# Nanobody design against a MIP18 family-like protein

The target is a MIP18 family-like domain-containing protein from Rhodothermales, and the sequence used here may be a single domain of it.

Target sequence: MATLHAQIADLLRRVNDPELGINIVDLGLIYGLDYDDGDVTVTMSMTTPACPLSHHIKKSMREVLTPIGGIDRVHVDIVWNPAWSPAMMHPDVRPDRFRAPHA

The site spans a patch of β-strands, including target residues 31–34, along with adjoining loops and helices. It offers a mixture of hydrophobic, polar and charged side chains.

The binder is a 124-residue nanobody (VHH) with three variable loops, CDR1, CDR2 and CDR3. Residues are numbered sequentially along each chain, not by an antibody scheme.

Starting design: QVQLVESGGGLVQAGDSLRLACAASGITGPLLLMGWFRQAPGKEREYIARITGFEDFKYYADSVKGRYTISRDNAKNTAYLQMNSLKPEDTANYYCAALVRQRVGGGTETETYWGQGTQVTVSS

Predicted complex (target, then binder):
Amino acid sequence: MATLHAQIADLLRRVNDPELGINIVDLGLIYGLDYDDGDVTVTMSMTTPACPLSHHIKKSMREVLTPIGGIDRVHVDIVWNPAWSPAMMHPDVRPDRFRAPHA
Amino acid sequence: QVQLVESGGGLVQAGDSLRLACAASGITGPLLLMGWFRQAPGKEREYIARITGFEDFKYYADSVKGRYTISRDNAKNTAYLQMNSLKPEDTANYYCAALVRQRVGGGTETETYWGQGTQVTVSS
């Protein structure tokens, strides 16, 4: 049986950034995940400070996580420091335009 | 009461390796992210590596990419920075930082804590 932490991580991979079409886990947007007595808190940043995208992503996160047994509430804590950058993306999904040129 | 203590600095020669450790204590909430900065004399502080507490996602500055490796031991609340192929340009004071969520009153606050630094000197 997968741990709750692993189940949450897997489900969060279903949530995409709508501009980039890449899931929020592989984008490196998730800074931390903690669970306390039915409360899940996801600490994350965003690719830009645009408010409408944050609402979409938060809604999607709640939709994928709420069906898991043992989760009563999902809290999303958006932080801006440290700032996200393309270098935080999983190497396999980072677009070529964000890769450093060969030395 | 969160305290970060760096260790492992010293004087080495170009081409040598060195391993820094940053131990966090007094943690009352989740330790979300740990990172390393460096500051050479007369220069601004440079963010060189960080690792999340979520699936160990890693960031490296271009200046150290391929030479430095960050890791963490969650059971010990400790981050490590393995530094290989050191150059005189890597000479700096190395600081660790941690992003911690703490419970305060009726809510939570996410705060960054800093260590005191450890000196790395690379001679030619």
């Amino acid at each position: 049986m997968a741990t709750l932490h692993a189940q949450i991580a897997d489900l969060l991979r279903r949530v995409n950034d709508p501009e980039l079409g890449i899931n929020i886990v592989d984008l490196g947007l998730i800074y931390g995940l903690d669970y306390d007595d039915g409360d899940v808190t996801v600490t994350m940043s965003m690719t830009t400070p645009a408010c409408p995208l944050s609402h979409h992503i938060k809604k999607s996160m709640r939709e994928v996580l709420t069906p898991i047994g043992g989760i009563d509430r999902v809290h999303v804590d958006i932080v801006w420091n440290p700032a996200w950058s393309p270098a935080m993306m999983h190497p396999d999904v980072r677009p070529d335009r964000f890769r450093a040129p060969h030395a | 009461q969160v305290q970060l203590v760096e260790s492992g600095g010293g004087l080495v020669q170009a081409g040598d390796s060195l391993r820094l450790a940053c131990a966090a204590s007094g943690i009352t909430g989740p330790l979300l992210l740990m990172g390393w900065f460096r500051q050479a004399p007369g220069k601004e502080r440079e963010y060189i590596a960080r690792i999340t507490g979520f699936e160990d996602f890693k960031y490296y500055a271009d200046s150290v990419k391929g030479r430095y490796t960050i890791s963490r031991d969650n059971a010990k609340n400790t981050a490590y920075l393995q530094m290989n192929s050191l150059k005189p340009e890597d000479t700096a004071n190395y600081y660790c930082a941690a992003l911690v969520r703490q419970r305060v009153g009726g809510g939570t606050e996410t705060e960054t804590y800093w260590g005191q630094g450890t000196q790395v000197t690379v001679s030619s």

All structures here are computed, so every effect on binding is a prediction rather than a measurement. Each design adds mutations to the running best and is compared with it. The first running best is the starting design, which has no reliable placement on the target.

## CDR2 and its neighbouring loops

G53R, in CDR2, is predicted to diminish binding. A long, positive side chain replaces a flexible glycine, but the nanobody finds no definite position with either, so contacts cannot explain the drop. The starting design remains the running best.

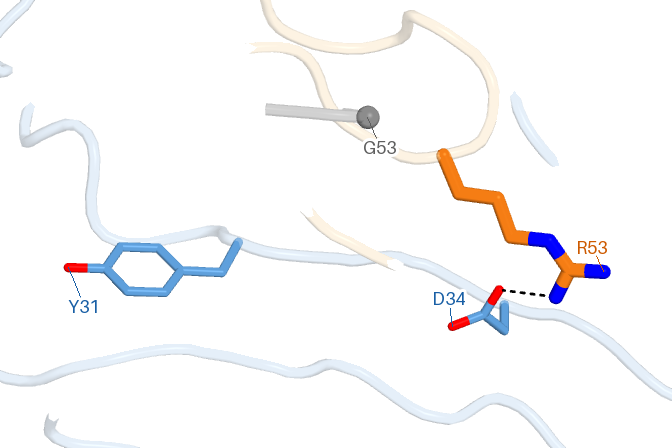
G53R near target Tyr31 and Asp34, with the old side chain in gray, the new one in orange and target residues in blue. Throughout, dashed lines are the polar contacts of just the one model drawn; the discussion ignores those that don't recur across predictions.

With L32H+G53W+F57L+T112Q, predicted affinity rises sharply, and this design becomes the running best. The nanobody now has a defined pose. Its His32, in CDR1, lies against target Gly32 and hydrogen-bonds to target Thr43, something leucine's side chain cannot do. In CDR2, Trp53 makes no lasting contact and Leu57 grazes target Val25, while Gln112 in CDR3 brushes target Asn81 and Pro82. His32 has the most substantial contacts, but the gain belongs to the mutations as a set.

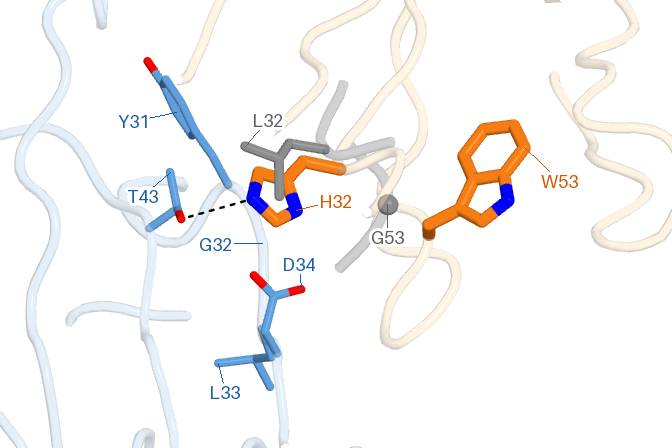
L32H and G53W with target Tyr31, Gly32, Leu33, Asp34 and Thr43.

L33Y+R50G+F54H+L57F makes the modelled interaction much weaker. In the running best, the binder's Leu33 rests on target Tyr31 and Pro82, and its Phe54 nestles among target Ala9, Ile30, Tyr31, Gly32 and Leu33. Binder Arg50 lightly meets target Gly28 and Met88, as Leu57 does target Val25. The mutant has no dependable pose. Making two hydrophobic contacts more polar is a plausible cause, though no mutation is isolated.

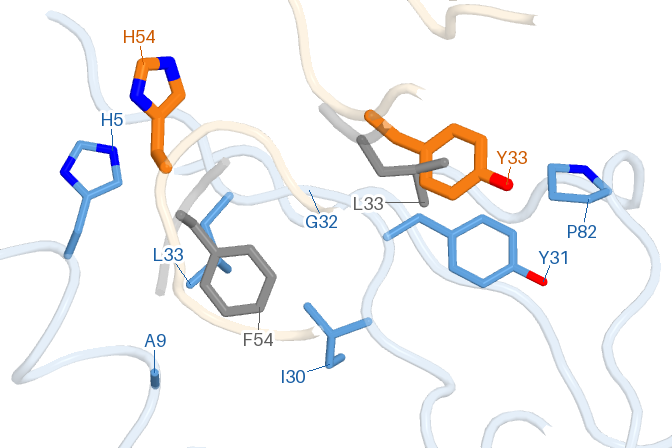
F54H and L33Y with target His5, Ala9, Ile30, Tyr31, Gly32, Leu33 and Pro82.

Predicted affinity falls steeply with P30G+F54S+Y59H+R101Y, and the pose dissolves. Besides removing the Phe54 ring, this design changes binder Pro30, which lies against target Asp34, and Tyr59, which covers target Ala87 and Met88. It also removes Arg101, which forms a salt bridge with target Asp34 and leans on Thr41. Any of these losses could contribute.

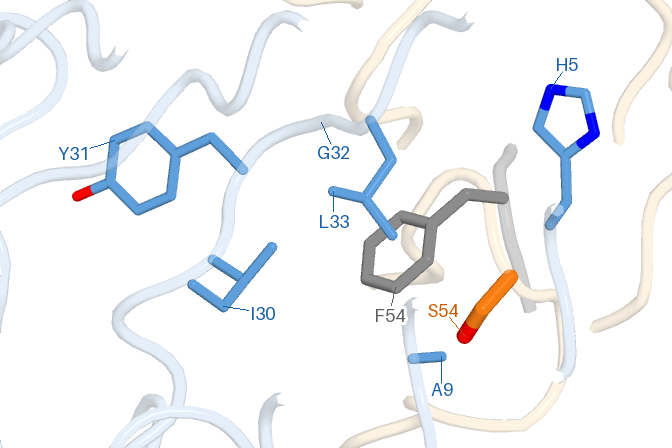
F54S with target His5, Ala9, Ile30, Tyr31, Gly32 and Leu33.

## Around the target's Tyr31 and Gly32

T52S weakens the modelled interaction. The binder's Thr52 only skims target Ile30 and Tyr31, yet with serine the complex is no longer well defined. Serine keeps the hydroxyl and lacks the methyl group, which may fill a small gap or help shape CDR2.

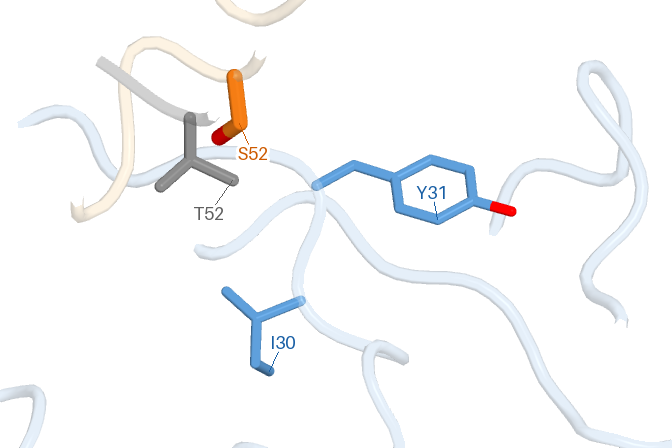
T52S beside target Ile30 and Tyr31.

H32S is predicted to diminish binding greatly. The binder's histidine ring sits over target Gly32, where the absence of a side chain leaves room for close approach, and it hydrogen-bonds to Thr43. Serine is polar too, but probably too short to do both jobs, and the nanobody loses its placement. This single mutation shows how much the running best depends on His32.

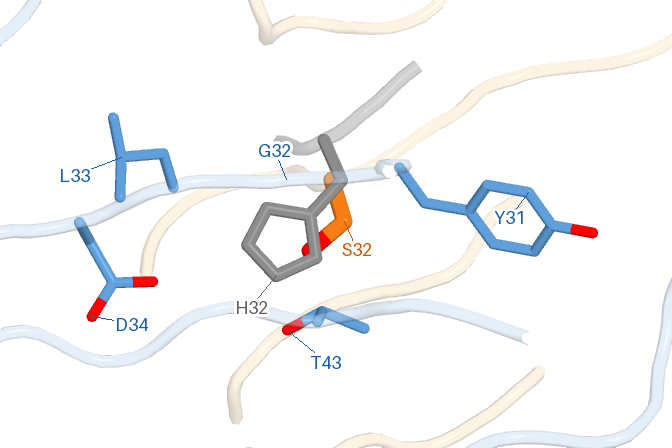
H32S with target Tyr31, Gly32, Leu33, Asp34 and Thr43.

F54N also brings a large fall in predicted affinity, leaving no credible pose. The largely hydrophobic patch formed by target Ala9 and residues 30–33 suits a broad, nonpolar ring. Asparagine's small amide would cover less of it and is costly to withdraw from water.

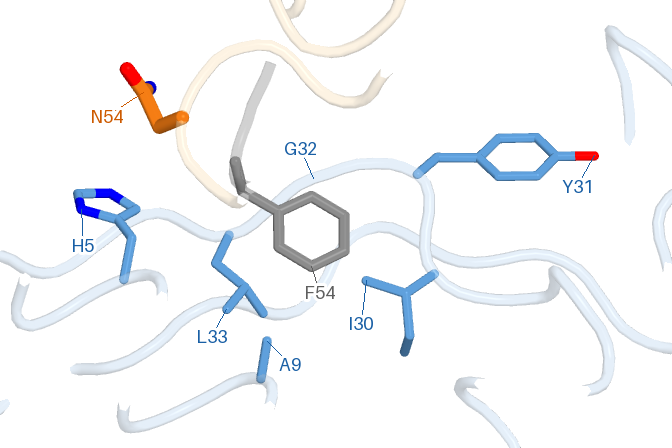
F54N with target His5, Ala9, Ile30, Tyr31, Gly32 and Leu33.

With F54Y, predicted affinity falls, though less severely. A pose survives, but the tyrosine lies against target His5 instead of the patch that phenylalanine occupies. Binder Glu55 also meets His5 and gives up its salt bridge to target Arg13, and Pro30 leaves target Asp34. A new hydrogen bond from binder His32 to Asp34 and closer contact between Thr52 and target Tyr31 do not compensate. The patch apparently has no place for the added hydroxyl.

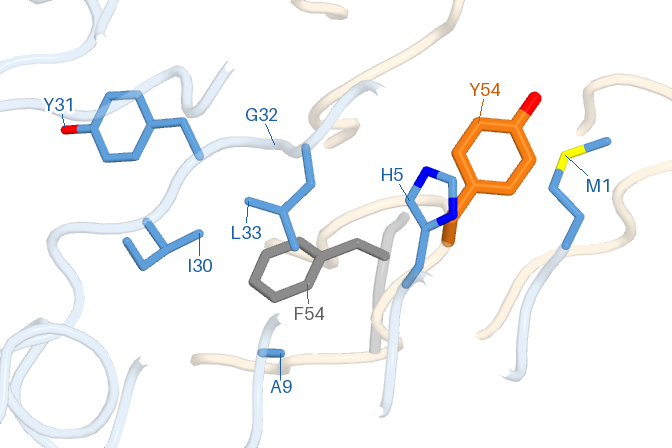
F54Y with target Met1, His5, Ala9, Ile30, Tyr31, Gly32 and Leu33.

The modelled interaction gets far weaker with H32Y+F54A+Y59F+R101N, and its geometry becomes uncertain. This design replaces the histidine bonded to target Thr43, strips the ring from the hydrophobic patch and removes the charge paired with target Asp34. Y59F, beside target Ala87 and Met88, deletes only a hydroxyl, but cannot be judged in such company.

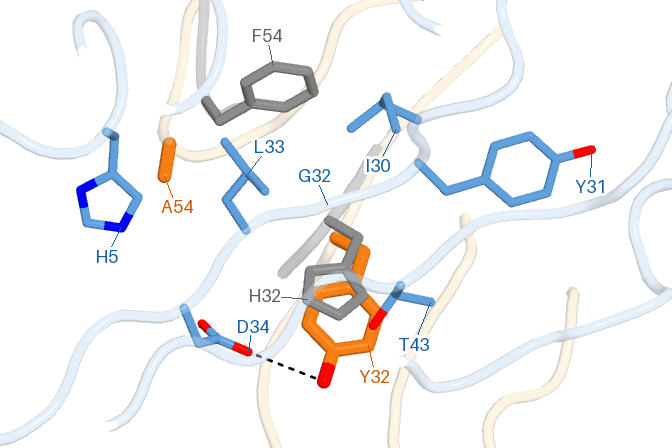
H32Y and F54A with target His5, Ile30, Tyr31, Gly32, Leu33, Asp34 and Thr43.

T52A lowers predicted affinity. As with serine, the light contact with target Ile30 and Tyr31 gives way to an unresolved pose. Both replacements lack threonine's branched shape, which suggests that this shape matters more than the modest contact implies.

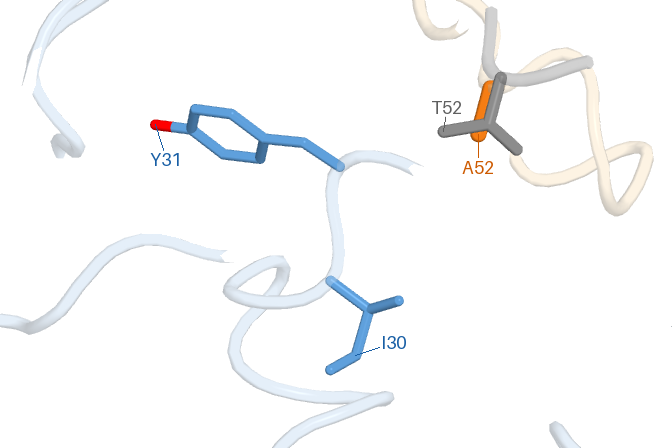
T52A beside target Ile30 and Tyr31.

## Around the target's Asp34 and Asp77

P30D, in CDR1, is predicted to diminish binding. Aspartate touches target Asp34 as proline does, but it brings two negative charges close together, and their repulsion is the likely cost. Elsewhere, binder Arg50 settles against target Met88 and Glu55 loses contact with target Ala9.

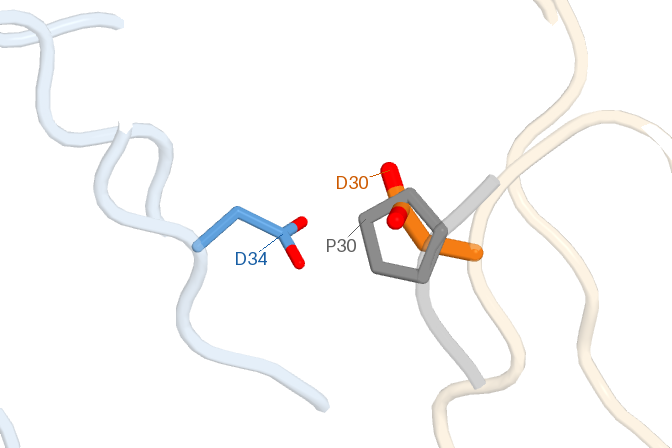
P30D next to target Asp34.

R50K+Y59K+R101W+Q112D sends predicted affinity down sharply, with no trustworthy pose remaining. Tryptophan cannot reproduce Arg101's salt bridge to target Asp34, and lysine puts a charge where Tyr59 covers target Ala87 and Met88. The light contacts of Arg50 (target Gly28 and Met88) and Gln112 (target Asn81 and Pro82) go as well. The individual costs cannot be separated.

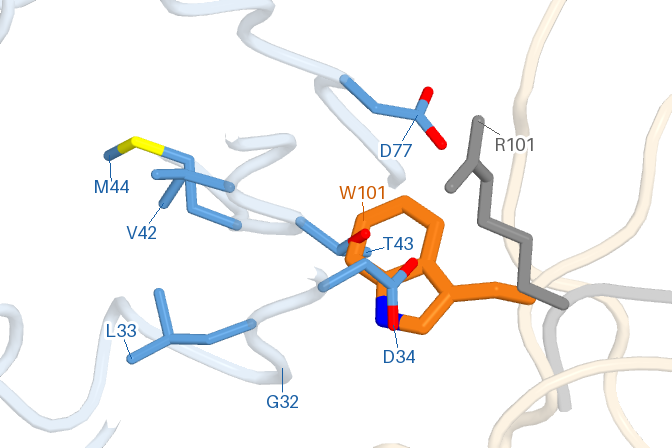
R101W, laid onto the earlier design's pose, with target Gly32, Leu33, Asp34, Val42, Thr43, Met44 and Asp77.

T110W, in CDR3, greatly weakens the modelled interaction. The binder's threonine fits two adjacent features of the target, hydrogen-bonding to Asp77 and resting against Val79. Tryptophan lacks the hydroxyl and is probably too bulky for this spot, and the nanobody no longer docks in a definite way.

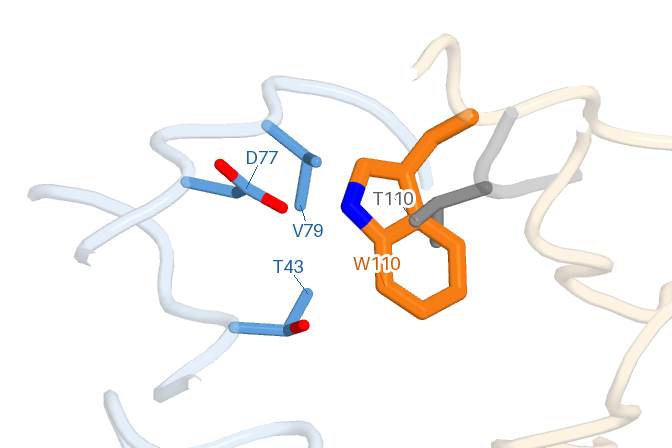
T110W with target Thr43, Asp77 and Val79.

P30S is predicted to boost binding and is carried into the running best. Where proline merely touches target Asp34, serine donates a hydrogen bond, and binder His32 gains one to the same residue. Set beside P30D, this suggests that the position favors a neutral donor over a negative charge. Farther off, binder Tyr47 replaces Tyr59 against target Ala87, Arg50 moves onto target Met88, and binder Lys65 no longer sits near the like-charged target Arg94. These shifts may also contribute.

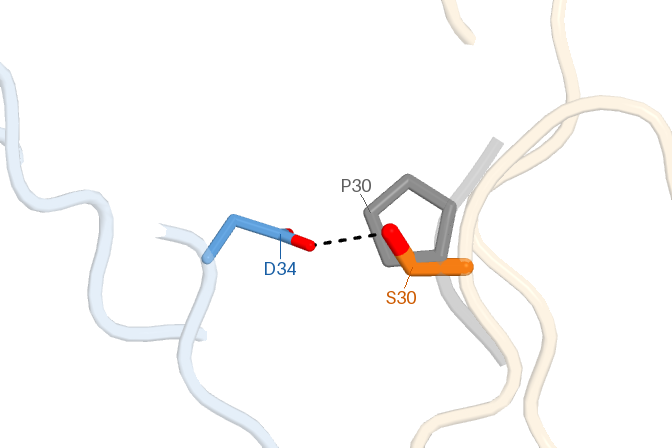
P30S next to target Asp34.

## The flanks of CDR2

Predicted affinity drops heavily with R50E. In the current running best, the binder's Arg50 hydrogen-bonds to the backbone of target Gly28 and lies against both Gly28 and Met88. Glutamate is shorter, oppositely charged and unable to donate a hydrogen bond to a backbone carbonyl, which may be why the pose is lost.

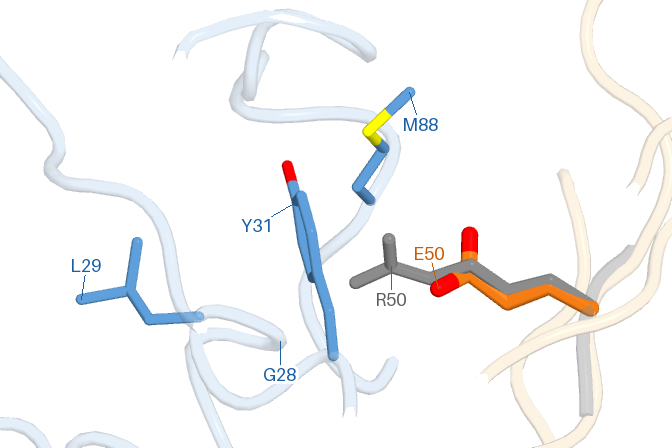
R50E, laid onto the earlier design's pose, with target Gly28, Leu29, Tyr31 and Met88.

K58I strengthens the modelled interaction, and the design becomes the running best. Neither lysine nor isoleucine holds a contact with the target, so the effect appears indirect, perhaps through the shape of CDR2. Binder Leu33 and Tyr47 gain contact with target Pro82, and Tyr59 takes over from Tyr47 at target Ala87. In exchange, Arg50 eases away from target Met88, and Tyr59 loses a hydrogen bond to the backbone of target Val25.

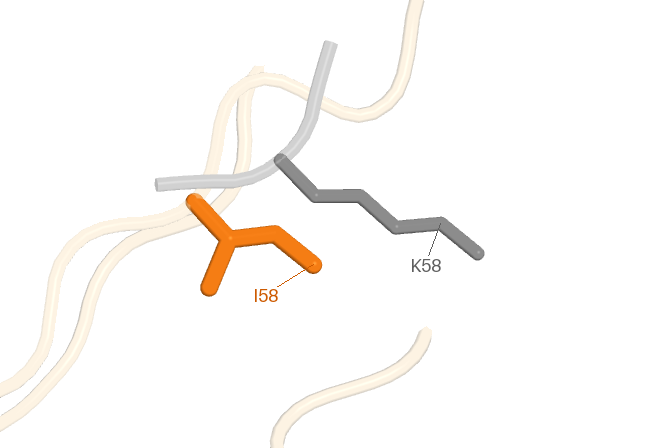
K58I, with no target residue close enough to be drawn.

## CDR3 and the adjoining loops

V100I leaves predicted affinity essentially unchanged and is not kept. Neither valine nor isoleucine at this CDR3 position engages the target, so the extra carbon has no evident partner.

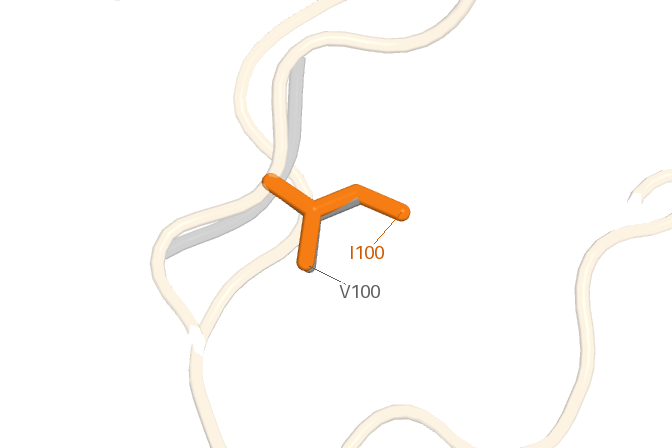
V100I, with no target residue near enough to show.

With T108I, the modelled interaction stays about as strong as before, and the running best stands. Neither side chain makes a lasting contact with the target. Binder Arg101 does gain a salt bridge to target Asp77, but an added contact need not bring a net benefit.

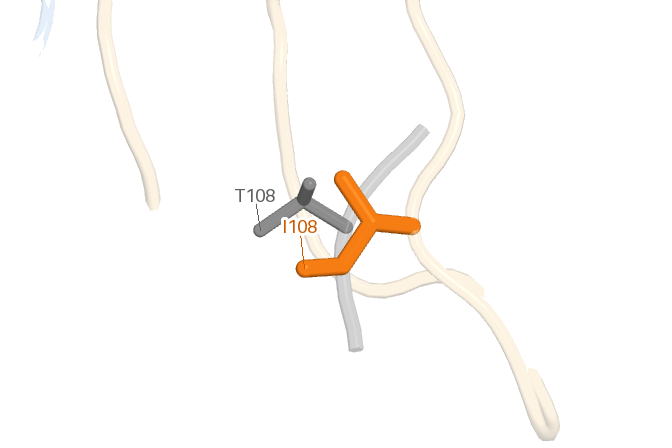
T108I, with no target residue within drawing distance.

H32Y+R50M+L99W+Q112W is predicted to diminish binding substantially. In the running best, binder His32 hydrogen-bonds to target Asp34 and Thr43, Leu99 lies against target Tyr31, and Gln112 against target Asn81 and Pro82. Arg50 only grazes target Gly28, Tyr31 and Met88. The mutant has no settled pose, possibly because larger rings crowd positions that are already in contact, though no single mutation can be blamed.

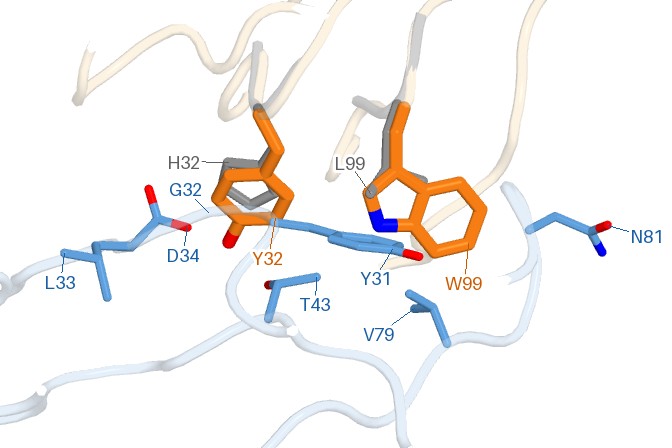
H32Y and L99W, laid onto the earlier design's pose, with target Tyr31, Gly32, Leu33, Asp34, Thr43, Val79 and Asn81.

## The whole interface

The best design overall carries P30S+L32H+G53W+F57L+K58I+T112Q. Its predicted affinity is far above that of the starting design, although the modelled interface is only moderately certain.

Final design: QVQLVESGGGLVQAGDSLRLACAASGITGSLHLMGWFRQAPGKEREYIARITWFEDLIYYADSVKGRYTISRDNAKNTAYLQMNSLKPEDTANYYCAALVRQRVGGGTETEQYWGQGTQVTVSS

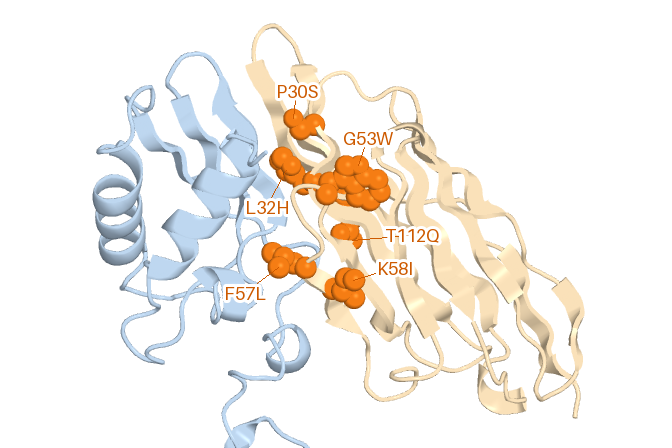
The final complex, with the target in pale blue, the binder in pale orange and side chains that differ from the start as orange spheres.

## What the target wants from a binder

The predictions favor a nonpolar aromatic ring on the patch formed by target Ala9 and residues 30–33, paired with compact polar groups facing target Asp34, Thr43 and Asp77. The clearest evidence comes from single mutations. On the binder, these support phenylalanine at 54, histidine at 32 over target Gly32, a small neutral hydrogen-bond donor at 30, and threonine at 110 between target Asp77 and Val79. Away from the main contacts, they favor threonine at 52, arginine over glutamate at 50, and isoleucine over lysine at 58.

Other contacts are present in the final model but are not tested individually. Binder Arg101 and Glu55 form salt bridges with target Asp34 and Arg13, respectively. Binder Leu33 and Leu99 cover target Tyr31, Leu57 meets target Val25, and Tyr47, Tyr59 and Gln112 lie along the surface formed by target Asn81, Pro82, Ala87 and Met88.

The predictions argue against a negative charge at binder position 30 or 50, a polar group at 54 (even tyrosine's hydroxyl), a smaller side chain at 32 or 52, and a bulky ring at 110. Isoleucine at 100 or 108, which does not engage the target, brings no predicted gain.